# A minibinder at the surface of a PRC-barrel domain

The target is a PRC-barrel domain-containing protein from Lachnospiraceae, possibly just one domain of it: MLFSELKCKEVINLRDCRKLGHVTDFEFDQCTGCICKLIVPGGAKWKSFFSCDTDHVICYKDIKQIGPDIIIVDLPECN

The starting design is a 93-residue minibinder: MSIEEEIEEMLSGFKNPENREKSKSILLNNKEDFEILKEAAKEILEAEDRDEAFKKLRKLNEKAREEGKEEAAEALIYGLLLKLDKKFKGSSS

Here is the predicted structure of the unmutated complex.
């Protein structure tokens, strides 16, 4: 699966049925070469001009299923 | 159609058998809640587009949490998301 294909998918949090957005980056384990985290931009989009504190960092173990158009994750709700 | 067959149909989108069996067990242990939620689930599957389906999913989840049916609702919503993902992606195939 190409990363460009992964980025086209909508990330849905199963816990609250909310769309978290799309994957914009990933973290891989340099020892194994496996993707270990996905980065999805935070909720408020533009709380202020400088907003970099709310990105969702999704561990691969929190991914329930990667479908054709969606990625289902199970994350605890913030607050 | 038996309630077990209806549950299996709702979970037909699962690829991971462990997650499917967990969800199936939850619904079988909450059959009464499933029967109540089943009508809303059918309406969600009949939605015309993805946005409408997700609005209905959120409503179902909110209502279920208010009524103490969140365990059954979570399992059902998981299966619905997988079916909807297949439906709207493969509408041409």

The target's site combines nonpolar side chains on its strands (Ile12, Cys17, Ile70, Ile72) with Leu14 on a loop. Around them lie charged and polar residues and a loop running through Gly67, Pro68 and Asp69. The binder meets this surface mainly with helices 4 and 5.

All structures here are computed, and every gain, loss or tie is likewise an estimate rather than a measurement. Each mutant is built on the running best and compared with it. Residues belong to the binder unless marked as the target's.

## Helix 5 and the edges of the site

How does predicted affinity respond to Leu81Val, Asp85Gln, Phe88Leu and Lys89Asp? Leu81 rests on target Ile12, Ile70 and Ile72. Asp85 lies along target residues 67 to 70, hydrogen-bonding to their backbone, while Phe88 grazes target Asp69 and Lys89 meets target Pro68.

It falls sharply, and the mutant cannot be placed reliably. Disturbing a nonpolar contact and backbone bonds together may be responsible, but no single change can be blamed.

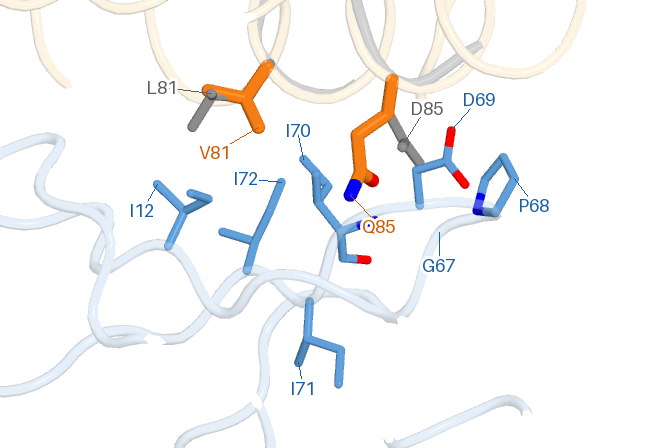
Asp85Gln and Leu81Val near target Ile12, Asp69 and Ile72, with the mutant laid onto the earlier pose (old side chains gray, new ones orange, target residues blue). Each close-up shows one of several predicted models, with close polar atoms joined by dashes; only those that persist from model to model count as bonds in the text.

Do Lys15Asn and Asp85Leu strengthen the modelled hold? Lys15 only brushes target Gln65, whereas Asp85 bonds to the backbone of target Asp69 and Ile70.

No, predicted binding gets much weaker, and the pose is uncertain. Leucine's side chain cannot accept hydrogen bonds, a plausible cost here.

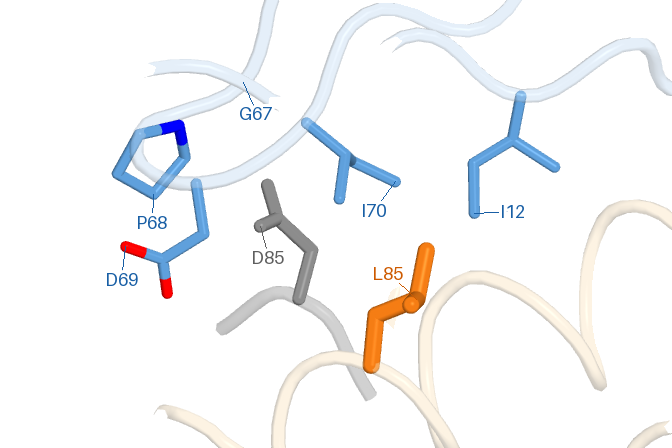
Asp85Leu beside target Pro68, Asp69 and Ile70.

Is Glu74Lys bad news for binding? Glu74, on helix 5, touches target Leu14 and sits near the like charge of target Asp74.

No, the prediction is neutral, and the starting design stays. Lysine keeps the leucine contact and forms a salt bridge with target Asp74, but approaches positive target Arg15, and Asp85 loses a backbone bond. These effects may cancel.

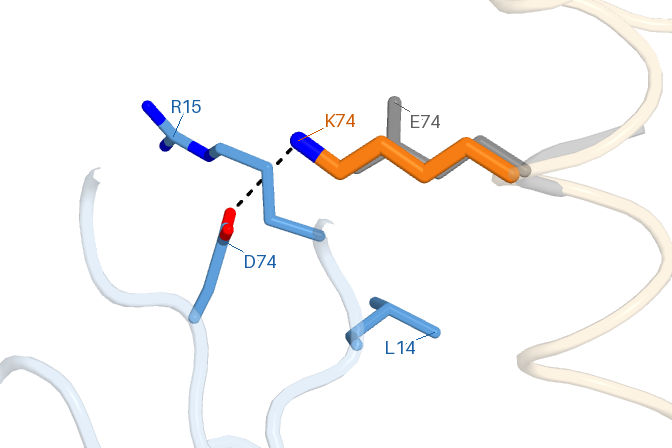
Glu74Lys with target Leu14, Arg15 and Asp74.

Suppose Lys15Leu, Arg50Ser, Asn61Asp and Lys89Arg are present: is this a poorer binder? Arg50 forms a salt bridge with target Asp69, and Asn61 meets target Cys17. Lys15 and Lys89 lie by target Gln65 and Pro68, respectively.

Yes, it is predicted to be poorer, with no dependable pose. Serine cannot keep the salt bridge, and Asp61 may bring negative charge near target Asp16.

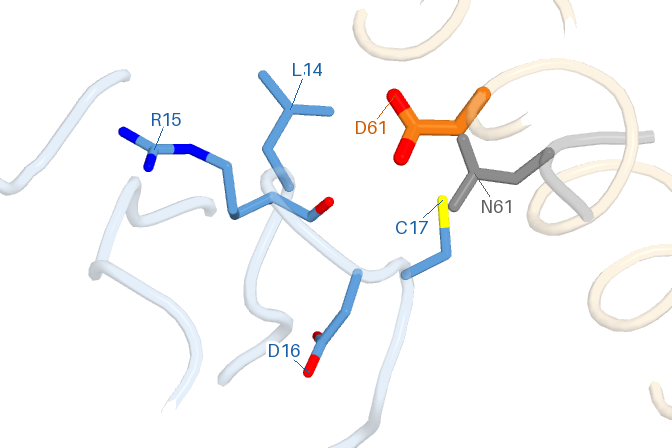
Asn61Asp near target Arg15, Asp16 and Cys17.

How does a mutant with Lys15Val, Arg65Leu, Leu82Tyr and Phe88Leu fare? Arg65 pairs with target Glu77, and Leu82 nestles against target Gln65 and Ile72. The other two make only glancing contacts.

It fares far worse in the prediction, and its placement is unclear. A lost charge pair and crowding by tyrosine are both possible causes.

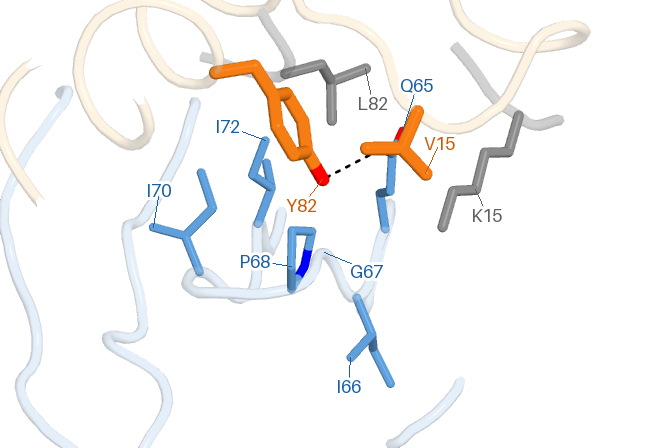
Leu82Tyr and Lys15Val near target Gln65, Pro68 and Ile72.

What happens to predicted affinity with Phe14Gln and Asp85Trp? Phe14 skims target Gln65 from a loop, and Asp85 follows the target's Asp69 loop.

It falls, again without a trustworthy pose. A large ring may be a poor substitute for a small hydrogen-bond acceptor, though the change at 14 could also contribute.

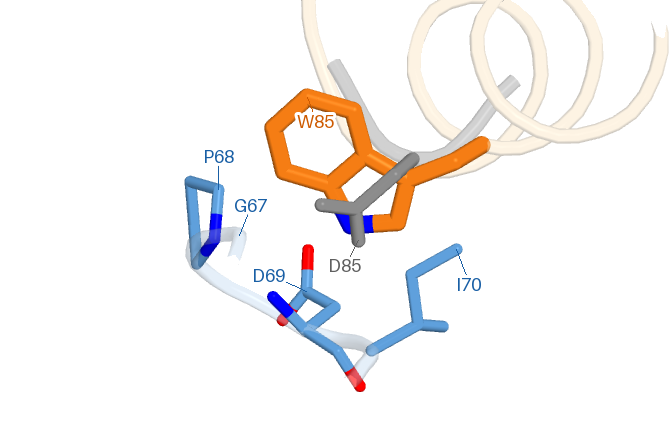
Asp85Trp beside target Pro68, Asp69 and Ile70.

Does Lys15Asp strengthen binding? The loop lysine has only its faint contact with target Gln65.

Yes, predicted binding strengthens, and this mutant becomes the running best. Aspartate makes the same faint contact, and Asp85 loses a backbone bond, so the contacts do not explain the gain. Negative charge may suit the neighbourhood of target Lys64.

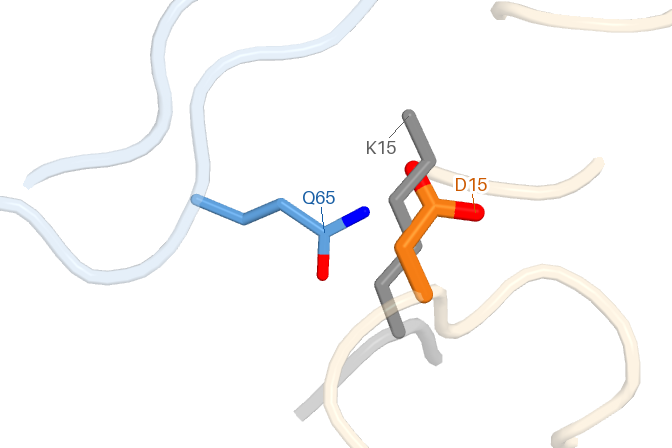
Lys15Asp beside target Gln65.

## The nonpolar patch and its borders

Is Tyr78Leu bad news? Tyr78, on helix 5, covers target Leu14, Lys64 and Ile72 and hydrogen-bonds to the backbone of that lysine.

No, predicted binding is about level, and the change is set aside. Leucine contacts target Gln65 and Ile72, while Phe14 and Asn19 close in on that glutamine. This may offset the loss of Arg50's salt bridge and of hydrogen bonds to target Lys64.

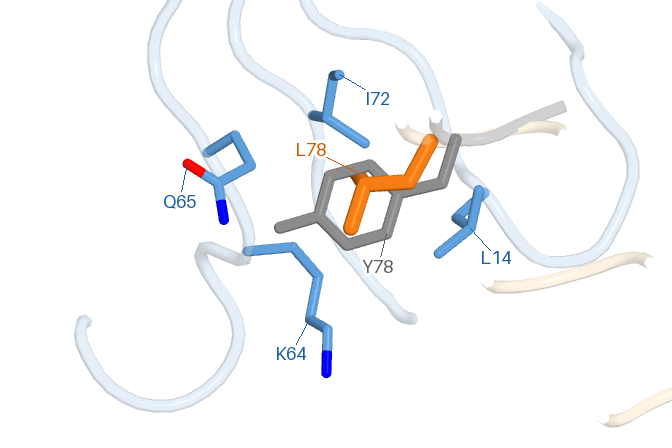
Tyr78Leu among target Leu14, Lys64, Gln65 and Ile72.

With Met1Pro and Glu74Lys, does the binder become poorer? Met1 has no lasting target contact, and Glu74 still lies by target Leu14 and Asp74.

No, it is predicted to be better, and both changes are kept. Lys74 again bridges to target Asp74, while Pro1 makes no steady contact. Since Glu74Lys alone was neutral earlier, the gain may depend on the proline or on Asp15.

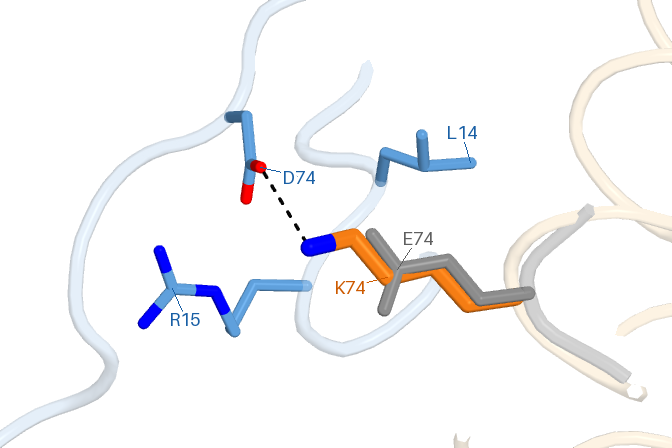
Glu74Lys with target Leu14, Arg15 and Asp74.

How does Leu81Ile compare with the running best? Leu81 spans target Ile12 and Ile72.

It fares worse in the prediction. Isoleucine keeps only target Ile72, and Phe54 slips off target Cys17 and Arg18, although Arg58 and Ile77 gain contacts there. Branching close to the backbone probably gives the wrong shape to reach both target isoleucines.

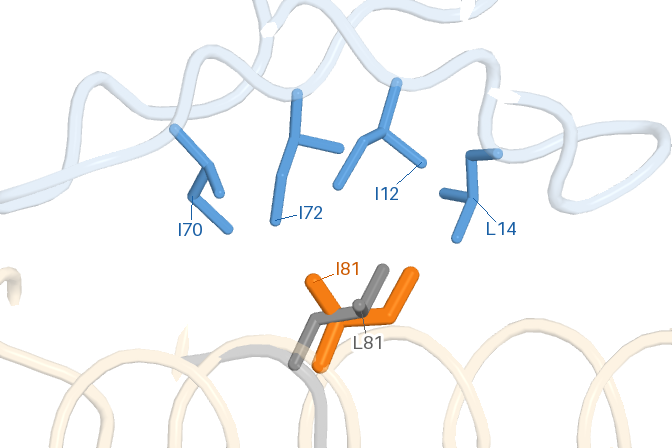
Leu81Ile among target Ile12, Leu14, Ile70 and Ile72.

How does predicted affinity move with Asp15Arg and Asp85Phe? Asp15 now sits against target Gln65, and Asp85 bonds to the backbone of target Asp69.

It drops steeply, leaving no convincing pose. The mutant restores positive charge at 15 and removes the hydrogen-bond acceptor at 85, and either could hurt.

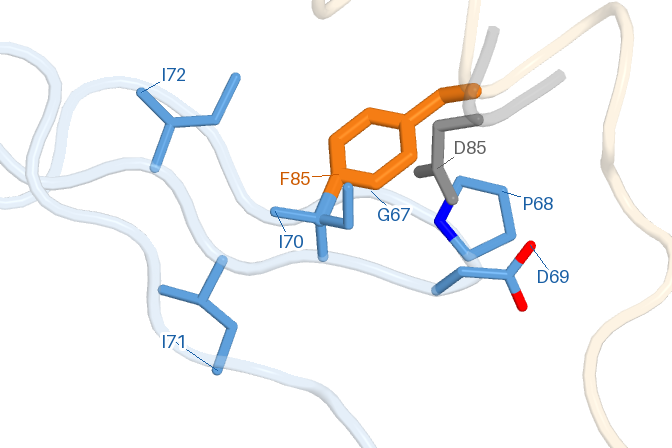
Asp85Phe beside target Pro68, Asp69 and Ile70.

## Helix 4 and the flanking contacts

Does Asn61Leu tighten the hold? Asn61, on helix 4, lies against target Cys17.

No, predicted binding weakens. Leucine meets target Asp16 instead, and Phe54 and Lys74 both lose contacts. A larger nonpolar side chain seems ill suited to this charged edge.

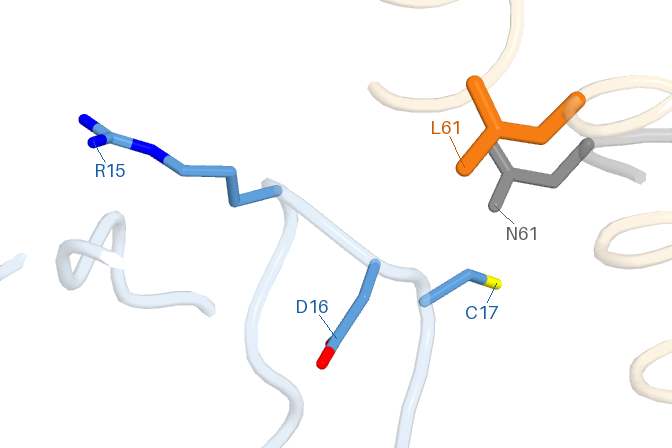
Asn61Leu near target Arg15, Asp16 and Cys17.

Is Asp51Asn bad news for binding? In the running best, Asp51 only just reaches target Lys19.

No, the predicted effect is neutral, and aspartate stays. Asparagine makes the same light contact, suggesting that the charge contributes little in this design.

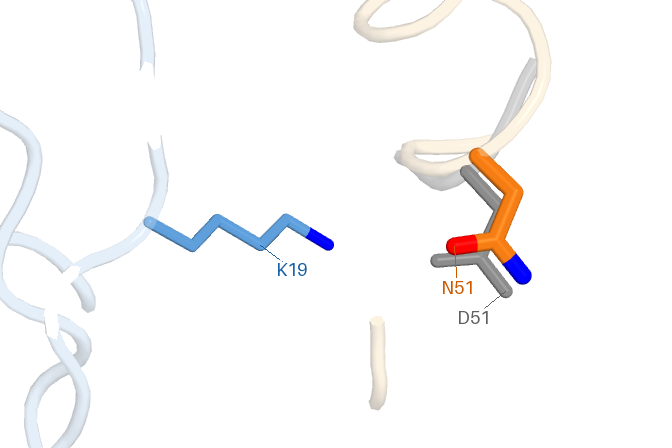
Asp51Asn beside target Lys19.

Would Phe88Ile and Lys89Arg make a poorer binder? At the end of helix 5, Phe88 grazes target Asp69, and Lys89 leans on target Pro68.

Yes, a poorer one by prediction. Both contacts survive, while farther off Phe54 loses contacts and Asn61 and Ile77 gain some. These shifts offer no clear explanation.

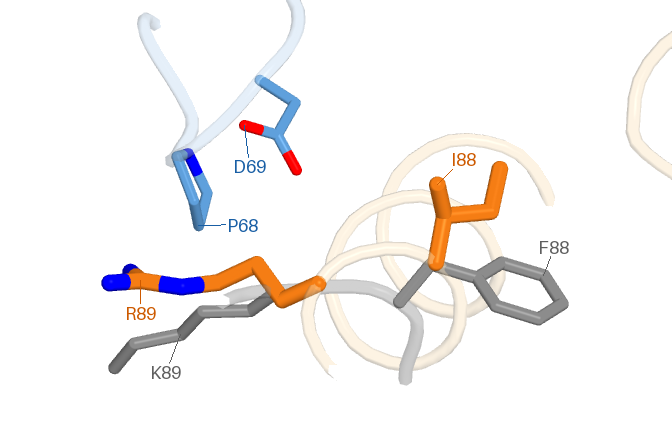
Lys89Arg and Phe88Ile beside target Pro68 and Asp69.

How does a mutant with Asp15Asn, Leu57Phe, Arg65Lys and Ile77Leu fare? Asp15 meets target Gln65, and Arg65 pairs with target Glu77. Leu57 and Ile77 brush target Cys17, the latter also target Leu14.

Its predicted binding is far worse. Lys65 keeps the salt bridge and Phe57 settles on target Cys17, but Phe54 leaves that cysteine and target Arg18. The new ring may displace its neighbour, and losing the charge at 15 may also matter.

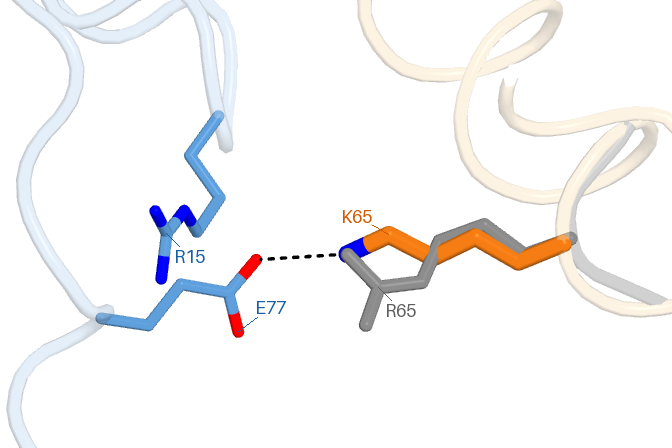
Arg65Lys with target Arg15 and Glu77, the old binder laid onto the new pose.

What do Asp49Ser, Phe54Tyr, Ile77Lys and Ser91Gln do to predicted affinity? Phe54 covers target Ile12, Cys17, Arg18 and Lys19, and Ile77 lightly meets target Leu14 and Cys17. Loop residues 49 and 91 have no steady partners.

It rises, and all four are carried forward. Lys77 hydrogen-bonds to the backbone of target Leu14 and Arg15 while lying against target Cys17. Tyr54 keeps only target Lys19, Leu57 and Arg58 gain contacts, and Gln91 skims target Asp69. The new backbone bonds are a plausible cause, though nothing isolates them.

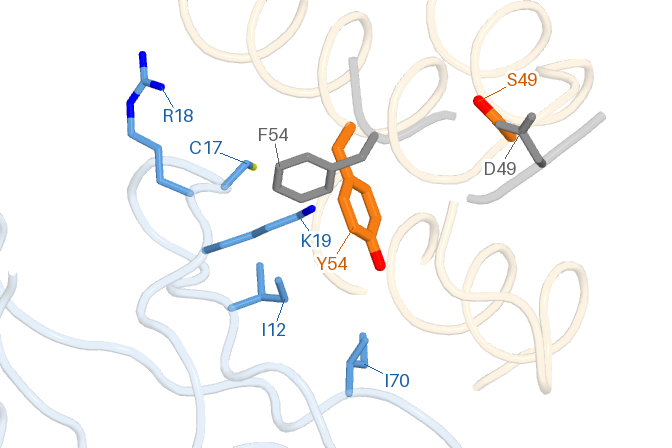
Phe54Tyr and Asp49Ser near target Ile12, Cys17, Arg18 and Lys19.

## Where helices 4 and 5 share the surface

Do Asn61Thr and Tyr78Leu strengthen binding? Asn61 now grazes target Arg15 and Asp16, and Tyr78 still contacts target Leu14, Lys64 and Ile72.

Yes, predicted binding strengthens, giving a new running best. Thr61 also brushes target Cys17, and Leu78 meets target Gln65 and Ile72. Phe14 and Asn19 reach that glutamine, and Tyr54 meets target Ile12. Smaller side chains may let the binder seat better, but Tyr78Leu alone was neutral earlier, so context or threonine probably matters.

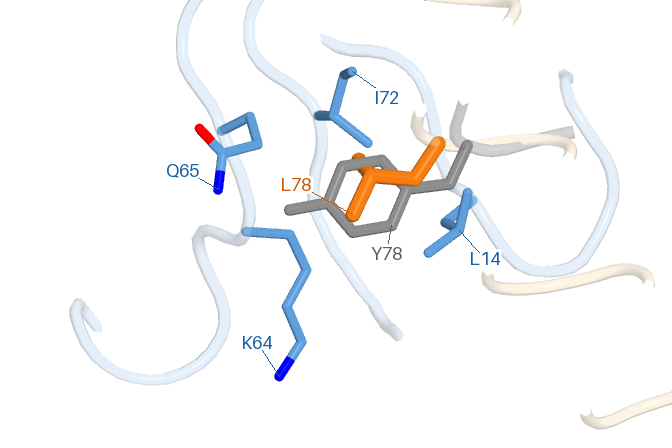
Tyr78Leu among target Leu14, Lys64, Gln65 and Ile72.

Are Asp51Trp and Lys77Leu bad news? Asp51 now forms a salt bridge with target Lys19, and Lys77 bonds to the backbone of target Leu14 and Arg15.

Yes, predicted binding suffers. Tryptophan finds no steady partner, and Leu77 keeps only target Cys17. The loss of polar interactions at both positions is the likely cost.

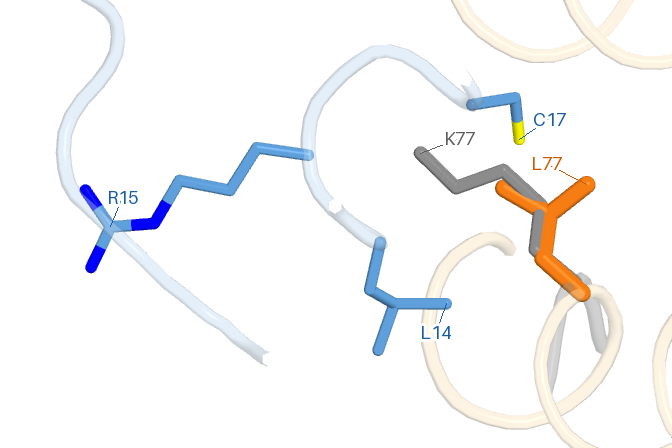
Lys77Leu near target Leu14, Arg15 and Cys17.

Suppose Leu81Phe and Gly90Ala are present: is the binder poorer? Leu81 spans target Ile12 and Ile72, and the backbone of Gly90 hydrogen-bonds to target Asp69.

Yes, it is predicted to be poorer. Phe81 additionally reaches target Leu14, Cys17 and Ile70, and Lys89 gains a salt bridge with target Asp69. However, Ala90 loses the hydrogen bond and Asp85 leaves target Gly67. The ring may be too bulky, or the loop may need glycine's flexibility.

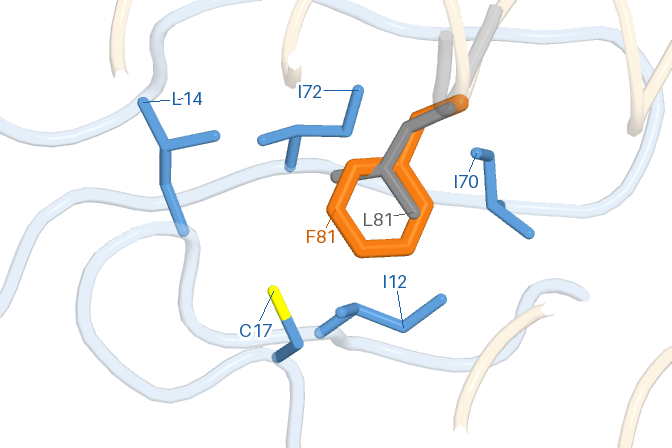
Leu81Phe among target Ile12, Leu14, Cys17, Ile70 and Ile72.

## What this target wants

The overall best carries Met1Pro, Lys15Asp, Asp49Ser, Phe54Tyr, Asn61Thr, Glu74Lys, Ile77Lys, Tyr78Leu and Ser91Gln. It is predicted to bind far better than the start, with a confidently modelled interface.

Its sequence is: PSIEEEIEEMLSGFDNPENREKSKSILLNNKEDFEILKEAAKEILEAESRDEAYKKLRKLTEKAREEGKEEAAKALKLGLLLKLDKKFKGQSS

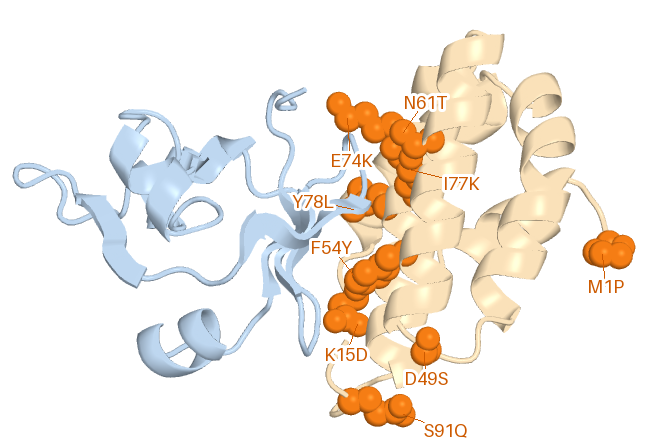
The final complex, with the target pale blue, the binder pale orange and side chains that differ from the start as orange spheres.

The predictions favor leucines at 78, 81 and 82 over the target's Ile12, Gln65 and Ile72, with Tyr54 and Leu57 covering target Ile12 and Cys17. Tyrosine also serves at 78, but even isoleucine is a step down at 81.

Around that core, they favor polar side chains with specific partners. Asp85 bonds to the backbone of the target's Asp69 loop, and Lys77 to the backbone of target Leu14 and Arg15. Arg50, Asp51, Arg65 and Lys74 pair with target Asp69, Lys19, Glu77 and Asp74, respectively, although not every pair shows a benefit on its own. Aspartate suits position 15, and a small polar residue suits 61.

The predictions argue against nonpolar bulk at these polar edges and against replacing Asp85: every mutant lacking it loses both predicted affinity and a reliable pose, though always alongside other changes.